The binder covers a largely hydrophobic patch of strands, rimmed by loops carrying charged side chains, on the epsilon subunit of ATP synthase F1 from Buchnera aphidicola. It is a helical minibinder of 86 residues. All structures and binding outcomes here are computed by a model; none has been measured.

Target sequence: MFLTLNIVSLKKNLYYKNIKYVVLTGEKGNFSVYVQHAHLITFIKPGIINVVQSSNFSEKLYTSKGIVEVQPRLVNLISDYFFNIAHLDKKKLLKKKKIIENKYNKINIERNLNIFRKYKDILKKIKILEKIKKNKN

Starting binder: DLEKILKEAMKDVKSFIKKNPDGAQEAISLLRRLYVLLQNPDDPKEVKKGFGEIYEELYELFKKHGYPSEEFQELLKAIKEFEKEE

The predicted pose of the binder on its target:
Amino acid sequence: MFLTLNIVSLKKNLYYKNIKYVVLTGEKGNFSVYVQHAHLITFIKPGIINVVQSSNFSEKLYTSKGIVEVQPRLVNLISDYFFNIAHLDKKKLLKKKKIIENKYNKINIERNLNIFRKYKDILKKIKILEKIKKNKN
Amino acid sequence: DLEKILKEAMKDVKSFIKKNPDGAQEAISLLRRLYVLLQNPDDPKEVKKGFGEIYEELYELFKKHGYPSEEFQELLKAIKEFEKEE
Repeated sequence: MFLTLNIVSLKKNLYYKNIKYVVLTGEKGNFSVYVQHAHLITFIKPGIINVVQSSNFSEKLYTSKGIVEVQPRLVNLISDYFFNIAHLDKKKLLKKKKIIENKYNKINIERNLNIFRKYKDILKKIKILEKIKKNKN
Repeated sequence: DLEKILKEAMKDVKSFIKKNPDGAQEAISLLRRLYVLLQNPDDPKEVKKGFGEIYEELYELFKKHGYPSEEFQELLKAIKEFEKEE
């Protein structure tokens, strides 16, 4: 018996169809959701959720604030912003930051908005990753 | 812009749910539809129209449960004005 996780945000969705459980960042503390969990509507804090697909495979996602609805076989999470932490390397993000900082000075005003949005997203991810590392220490 | 309005709608839905648990599931469904609509704009005018329609459904749900908000009503008027202009 498997749980489905559905995450909806401003920019993208993510679906995990066959997970064992998910650990969510509740306002009163982290809590785990397994299949046949009672119906629950609650809020989540910005933080790291843990999606456990098997004993050997899990993924960690950063999410911003949101609303979660838990059903016996389905978890619906609405959050403005999320990303998979395992797919990001701070060193690569810093390199991308430097590349954009050079290009930003050379790009005309009409194209700066798209690059500026990407730059802000990179900065946001770096800041979040630094905050995560600091809290672990 | 519609992303800013949606972020305010999230705040309003959270407040609504705390006071009106009976309407929470429908409010979450409507809010989710707003998020999905903004992700996939085929036509800016159709997106604005759809957003306004769903947002109006959310307003009617709030009104049905006695959840008054002048700011929410003003935001709905602004959305409807955007629909007429574009």

At the outset, the binder's first helix lays Met10, Lys14, Ile17 and Lys18 across target Phe43, Ile67 and Ile78, while its Glu3 and Leu6 meet target Lys11 and Leu10, respectively. The second helix sets Ile28, Arg32, Tyr35 and Gln39 along a track from target Ile41 to the loop spanning Ser9 to Lys12. Each trial alters the working design, meaning the best binder so far.

## Trial 1: Positions 3, 6 and 35

Glu3Tyr, Leu6Met and Tyr35Leu together score far below the starting design, which stays in place. The model cannot dock the variant with confidence, so only the old contacts guide us. Glu3 forms a salt bridge with target Lys11, Leu6 rests on target Leu10, and Tyr35 covers target Val8, Ser9, Leu10 and Ile78 while hydrogen-bonding to Asp80. The replacements can make neither polar link, though no single change can be blamed.

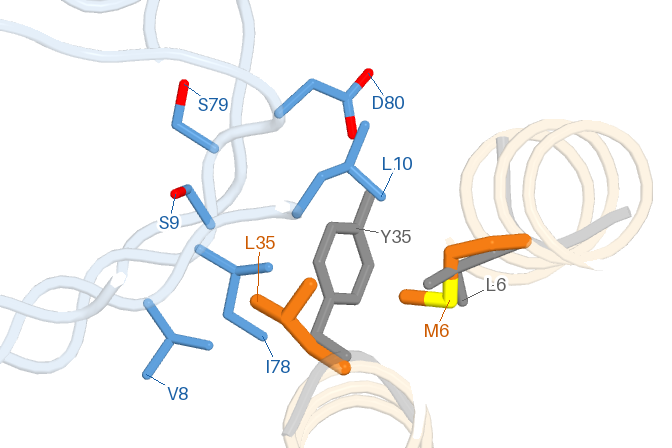
Tyr35Leu and Leu6Met laid onto the earlier pose near target Val8, Leu10, Ile78 and Asp80, with old side chains gray, new ones orange and target residues blue. In every panel, a dashed line is a polar contact in that particular model; only those that persist from model to model count as bonds in the text.

## Trial 2: Positions 31 and 32

Leu31Phe with Arg32Tyr is predicted to be strongly deleterious and is dropped. In the second helix, Leu31 only grazes target Ile67 and Ile78, and Arg32 lies against target Val8 and Ile78. Two rigid rings might crowd this stretch, but there is no reliable pose to check.

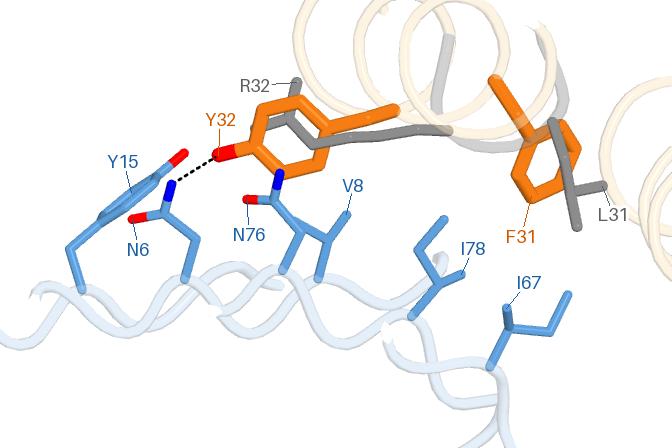
Arg32Tyr and Leu31Phe, with target Val8, Ile67, Asn76 and Ile78.

## Trial 3: Positions 28, 32 and 35

A variant carrying Ile28Met, Arg32Asn and Tyr35Ser is expected to be a much weaker binder and is set aside. Its placement is uncertain. Ile28 normally contacts target Ile41 and Ile67, while Arg32 and Tyr35 cover target Val8 and Ile78. Short, polar asparagine and serine would plausibly leave much of that greasy surface bare.

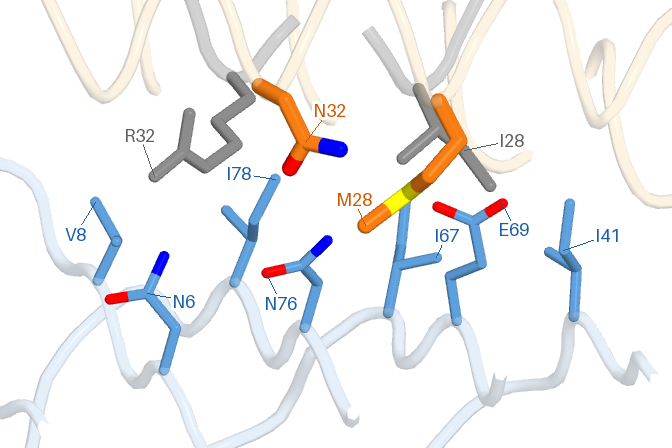
Ile28Met and Arg32Asn, with target Val8, Ile41, Ile67 and Ile78.

## Trial 4: Position 14

Lys14Glu is predicted to be beneficial and enters the working design. The lysine in the first helix lies along target Phe43, Gly66 and Ile67. Glutamate keeps the Phe43 and Ile67 contacts and adds a salt bridge to target Lys65, and binder Ile17 now reaches target Ile67. The likely gain is a complementary charge on a side chain still long enough to lean on the hydrophobic patch.

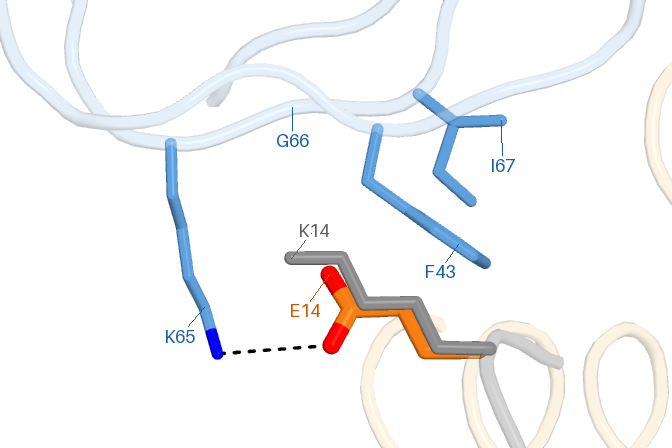
Lys14Glu, with target Phe43, Lys65, Gly66 and Ile67.

## Trial 5: Positions 7 and 35

Lys7Ser plus Tyr35Met scores below the working design and is not kept. Serine gives up the lysine's contact with target Leu10 and only brushes target Lys65 and Asp80. Methionine still covers target Val8, Ser9 and Ile78, but loses Leu10 and the hydrogen bond to Asp80. Binder Arg32 gains a salt bridge to target Glu69, while binder Glu14 loses its own to Lys65. The missing tyrosine hydroxyl is one plausible cost among several.

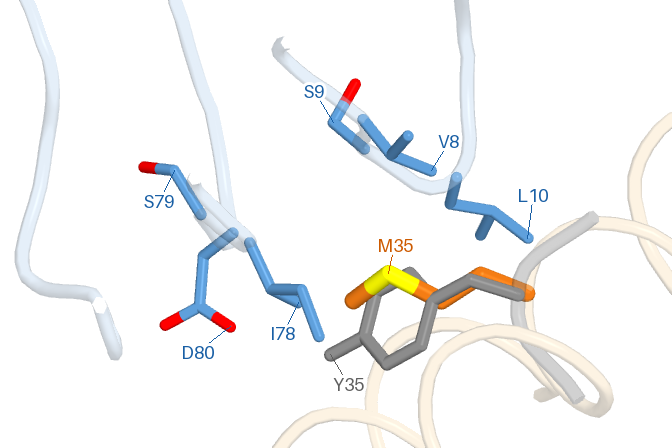
Tyr35Met, with target Val8, Ser9, Leu10, Ile78 and Asp80.

## Trial 6: Positions 14, 35 and 39

Combining Glu14Asn, Tyr35Leu and Gln39Trp is predicted to be very harmful, so the working design stands. No dependable pose emerges. The changes remove the groups that bond Glu14 to target Lys65, Tyr35 to target Asp80, and Gln39 to target Asn13 and the Ser9 backbone. Their separate costs cannot be told apart.

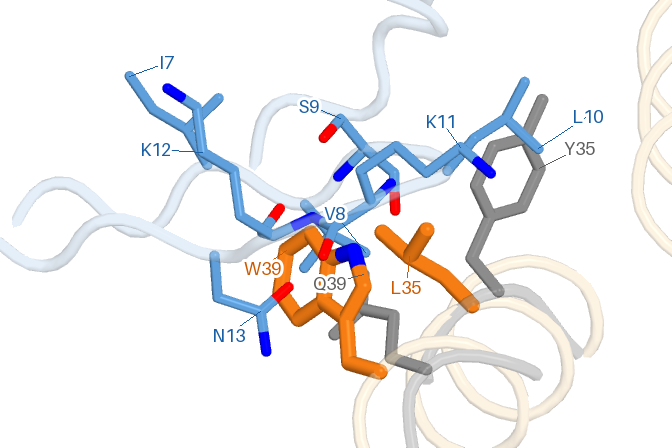
Gln39Trp and Tyr35Leu laid onto the earlier pose, beside target residues Ile7 through Asn13.

## Trial 7: Position 7

Lys7Arg is predicted to be neutral, and the lysine stays. Where lysine rests against target Leu10, arginine makes only glancing contact with target Leu10 and Asp80. The charge is conserved and no salt bridge forms, which suggests this first-helix position contributes little.

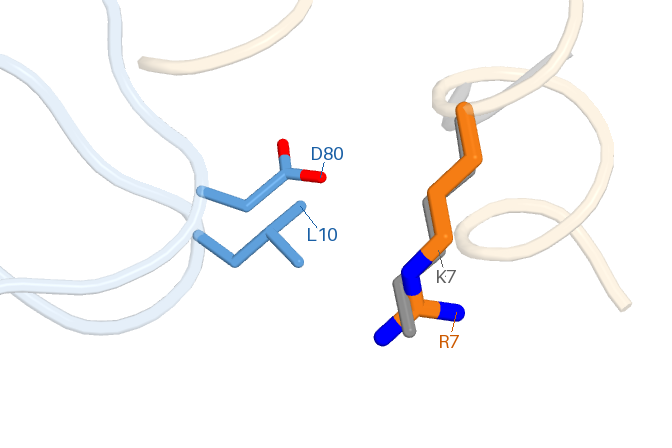
Lys7Arg, with target Leu10 and Asp80.

## Trial 8: Position 32

Arg32Glu scores far below the working design and is discarded. Glutamate retains the arginine's contacts with target Val8 and Ile78 and even adds a hydrogen bond to target Asn76, although binder Ile17 slips off target Ile67. These contacts hardly explain so large a drop. One possibility is that a negative charge is unwelcome near target Glu69.

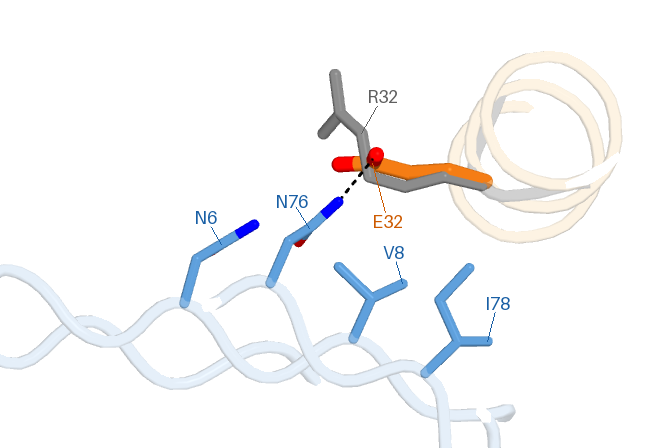
Arg32Glu, with target Asn6, Val8, Asn76 and Ile78.

## Trial 9: Position 35

With Tyr35Trp alone, the design is expected to be a much weaker binder, so tyrosine is retained. Tryptophan covers the same target residues, Val8, Ser9, Leu10 and Ile78, but the hydrogen bond to Asp80 disappears, and binder Met10 loses target Ile78. Aromatic bulk appears insufficient here. Every replacement so far lacks tyrosine's pairing of a flat ring with a hydroxyl at its tip.

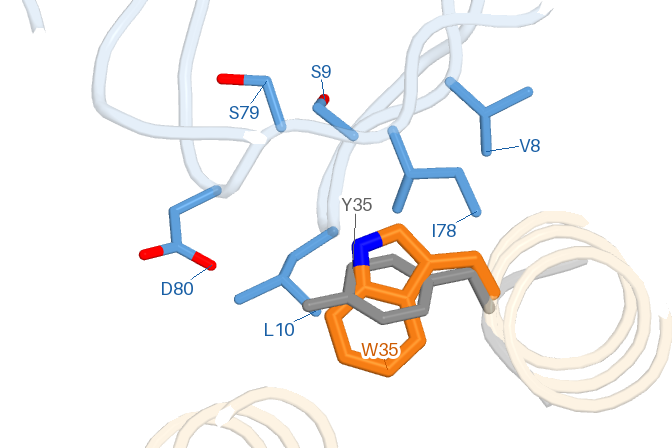
Tyr35Trp, with target Val8, Ser9, Leu10, Ile78 and Asp80.

## Trial 10: Position 14

Glu14Thr is predicted to be highly deleterious and is not adopted. Threonine touches target Phe43 but reaches neither Ile67 nor Lys65, and the distant salt bridge from binder Glu3 to target Lys11 also goes. Both length and negative charge probably count, since the original lysine offers only the length and threonine offers neither.

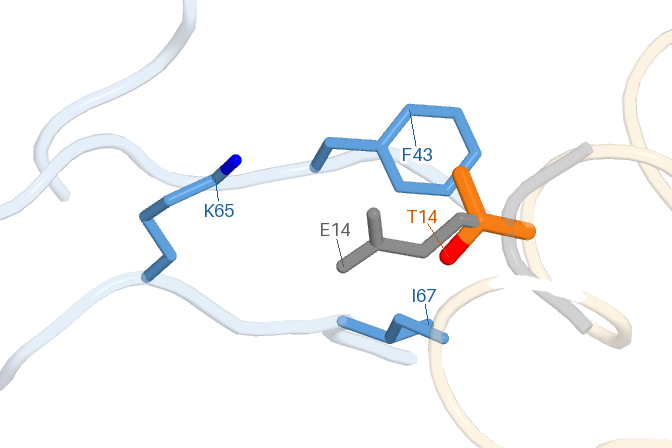
Glu14Thr, with target Phe43, Lys65 and Ile67.

## Trial 11: Position 24

Ala24Phe scores far below the working design, which keeps its alanine. That small side chain, early in the second helix, sits directly against target Ile41. A phenyl ring may simply not fit, though the model finds no convincing arrangement in which to see a clash.

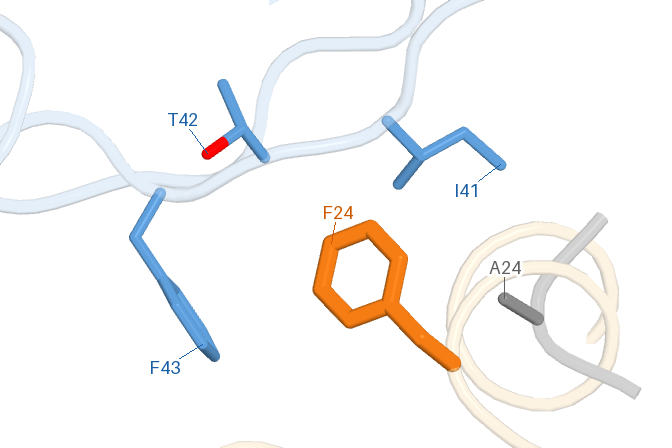
Ala24Phe, with target Ile41, Thr42 and Phe43.

## Trial 12: Positions 18 and 28

Lys18Arg with Ile28Phe is expected to give a stronger binder, and both are carried forward. Arginine keeps the lysine's contact with target Phe43 and adds a salt bridge to target Glu27. Phenylalanine leaves target Ile41, holds Ile67, and spreads over Val68, Glu69, Asn76 and Ile78. Binder Glu14 loses target Ile67 and now sits close to the like-charged Glu27, which the arginine may offset. Either the new charge pair or the broader coverage of the strands could account for the gain.

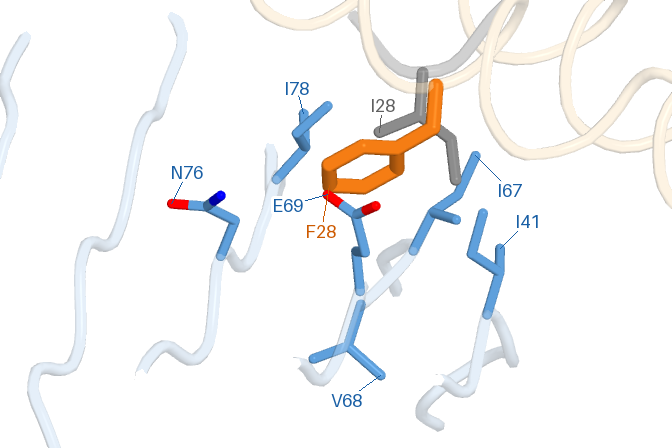
Ile28Phe, with target Ile41, Ile67, Val68, Glu69, Asn76 and Ile78.

## Trial 13: Positions 7, 25 and 51

Lys7Ser, Gln25Lys and Phe51Leu are together predicted to be helpful, and this variant becomes the working design. Ser7 lets go of target Leu10. Lys25 keeps the glutamine's contact with target His39 but not Ile41, and position 51, in the third helix, makes no lasting target contact with either side chain. Binder Tyr35 shifts from target Leu10 toward Asp80, as binder Gln39 picks up Leu10.

The contacts offer no clear reason for the improvement. Ser7 is evidently tolerated in this setting, which points suspicion toward Tyr35Met in trial 5.

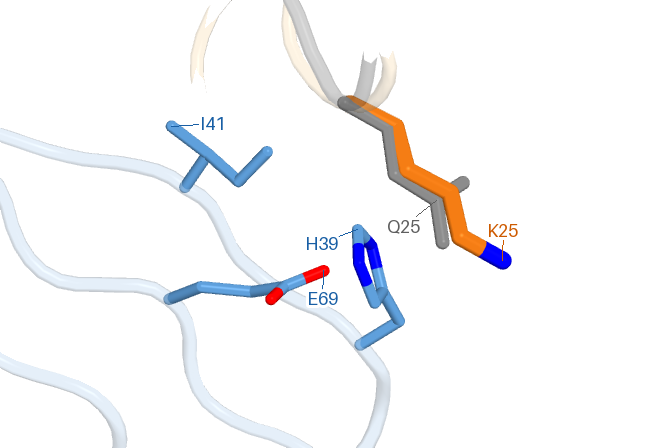
Gln25Lys, with target His39, Ile41 and Glu69.

## Trial 14: Position 31

Leu31Met is predicted to be harmful, and leucine remains. Both side chains contact target Ile78, but with methionine, binder Met10 loses that same residue and binder Glu3 loses its salt bridge to target Lys11. The longer, more flexible chain may disturb how the first helix sits.

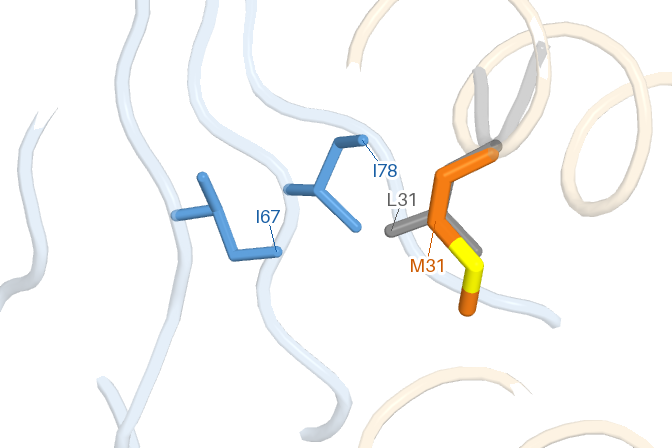
Leu31Met, with target Ile67 and Ile78.

## Trial 15: Position 31

Leu31Phe, now on its own, scores below the working design and is passed over. The ring keeps the contact with target Ile78. Binder Leu2 and Glu3 gain target Leu10, and binder Ser7 hydrogen-bonds to target Asp80, but binder Glu14 loses its salt bridge to Lys65 and binder Tyr35 lies less closely against Asp80. As with methionine, the effects appear elsewhere, suggesting that leucine's shape helps seat the two helices.

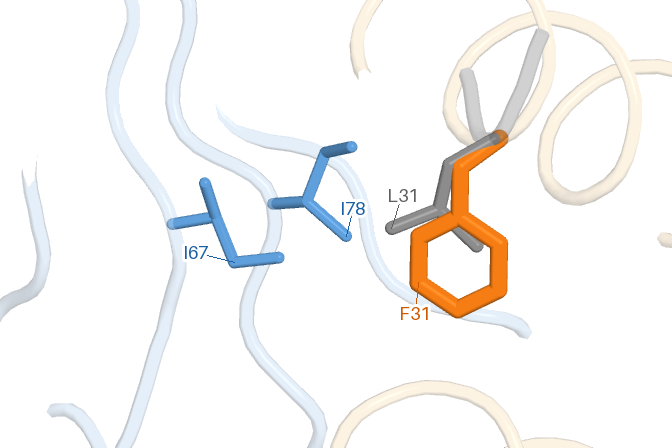
Leu31Phe, with target Ile67 and Ile78.

## Trial 16: Positions 17 and 44

The pair Ile17Glu and Pro44Glu is expected to make a far weaker binder and is left behind. Ile17 nestles among target Ile41, Phe43 and Ile67, whereas glutamate only skims the first two. Binder Ala24 also loses target Ile41, which binder Phe28 picks up. A carboxylate suits this hydrophobic cluster poorly, though replacing Pro44, away from the interface in the third helix, could also affect the fold.

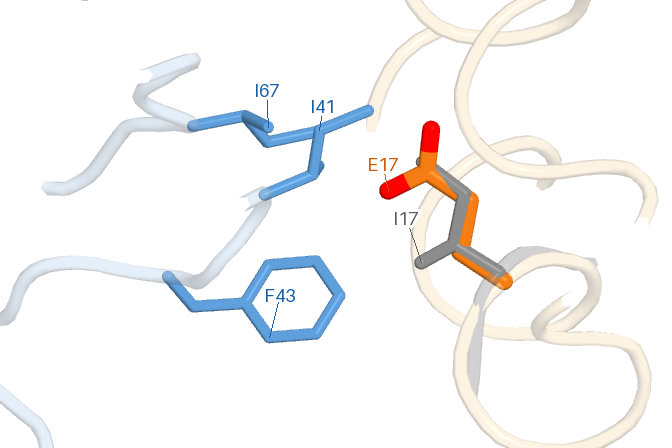
Ile17Glu, with target Ile41, Phe43 and Ile67.

## Trial 17: Positions 3, 11 and 17

Glu3Gln, Lys11Glu and Ile17Glu are jointly predicted to be deleterious, leaving the working design unchanged. Gln3 trades the salt bridge to target Lys11 for contact with target Leu10 and a hydrogen bond to Asp80. Binder position 11, previously clear of the target, now meets target Phe43 and forms a salt bridge with Lys65. Glu17 retains only target Ile41. The drop is smaller than in trial 16, perhaps because the new contacts partly repay the loss of isoleucine.

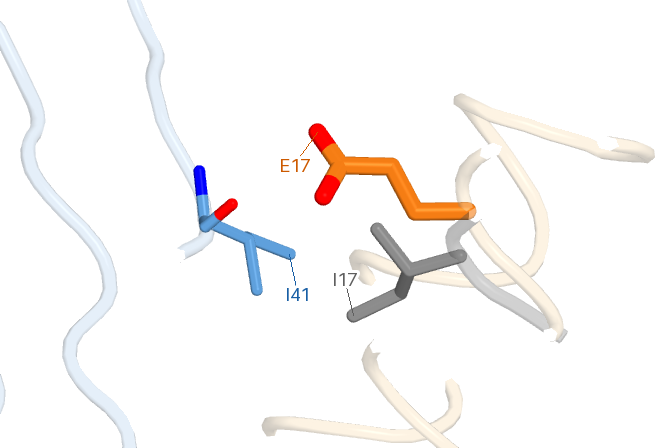
Ile17Glu beside target Ile41, with the old binder laid onto the new pose.

## Trial 18: Positions 3, 36 and 39

Glu3Gln, Val36Ile and Gln39Ala are predicted to be harmless as a set, but bring no gain and are not kept. Gln3 contacts target Leu10 in place of the salt bridge to Lys11, and position 36 stays off the interface. Ala39 gives up the hydrogen bonds to target Asn13 and the Ser9 backbone. These polar links at the rim seem dispensable, unless new contacts, such as binder Leu2 with target Leu10, compensate.

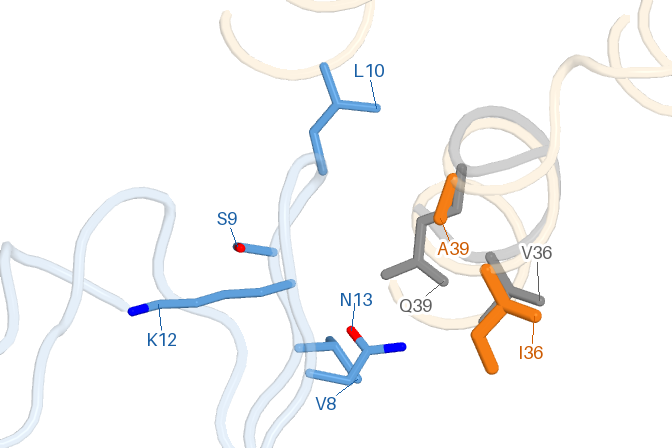
Gln39Ala and Val36Ile, with target Ser9, Leu10, Lys12 and Asn13.

## Trial 19: Positions 10, 17 and 39

Met10Lys, Ile17Glu and Gln39Ala score far below the working design and are discarded. Lys10 keeps target Ile67 and forms a salt bridge with Asp80, but abandons Ile78. Glu17 scarcely reaches target Ile41, and Ala39 touches target Leu10 without the glutamine's hydrogen bonds. Binder Glu3 and Glu14 both lose their salt bridges. Since trial 18 accommodates Ala39, the two charges placed on the hydrophobic patch are the likelier cause.

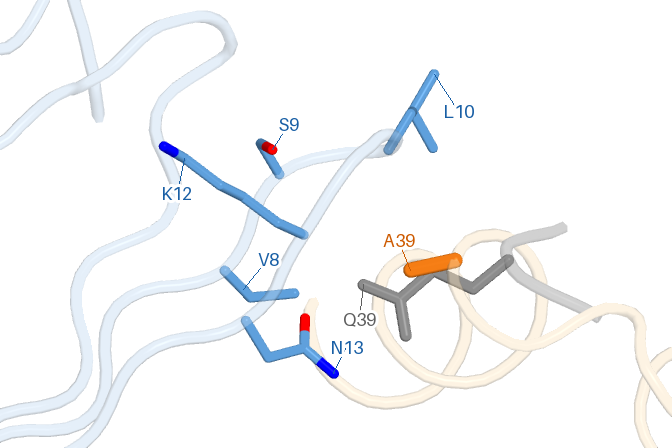
Gln39Ala, with target Ser9, Leu10, Lys12 and Asn13.

## The resulting design

The best design is the one from trial 13, carrying Lys7Ser, Lys14Glu, Lys18Arg, Gln25Lys, Ile28Phe and Phe51Leu. It is expected to be a much stronger binder than the starting design, and its interface is modelled with confidence.

Final binder: DLEKILSEAMKDVESFIRKNPDGAKEAFSLLRRLYVLLQNPDDPKEVKKGLGEIYEELYELFKKHGYPSEEFQELLKAIKEFEKEE

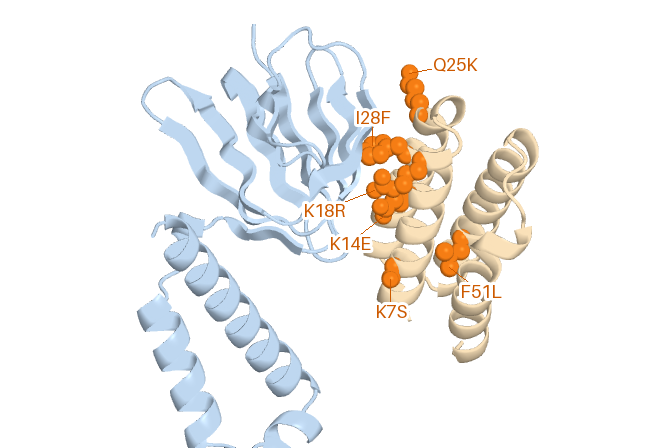
The whole final complex, with the target pale blue, the binder pale orange and side chains that differ from the start shown as orange spheres.

## What this target wants

The predictions favor hydrophobic cover for target Ile41, Phe43, Ile67 and Ile78, supplied by binder Met10, Ile17, Ala24, Phe28 and Leu31. Position 24 does better small, and position 31 prefers leucine to methionine or phenylalanine. Position 28 accepts a broad ring, although its benefit is only seen together with Arg18.

Around that center, they favor tyrosine at binder position 35 to hydrogen-bond with target Asp80, glutamate at 14 to pair with target Lys65, and arginine at 32 to lie across target Ile78. Arginine at 18 complements target Glu27. Binder positions 3, 7 and 39 appear more forgiving.

The changes to avoid, on these predictions, are an acid at 32, a short side chain at 14, a bulky one at 24, replacement of Tyr35, and probably charges at 10 or 17. An added hydrogen bond or salt bridge is no guarantee of a predicted gain, particularly when it costs hydrophobic contact in the center.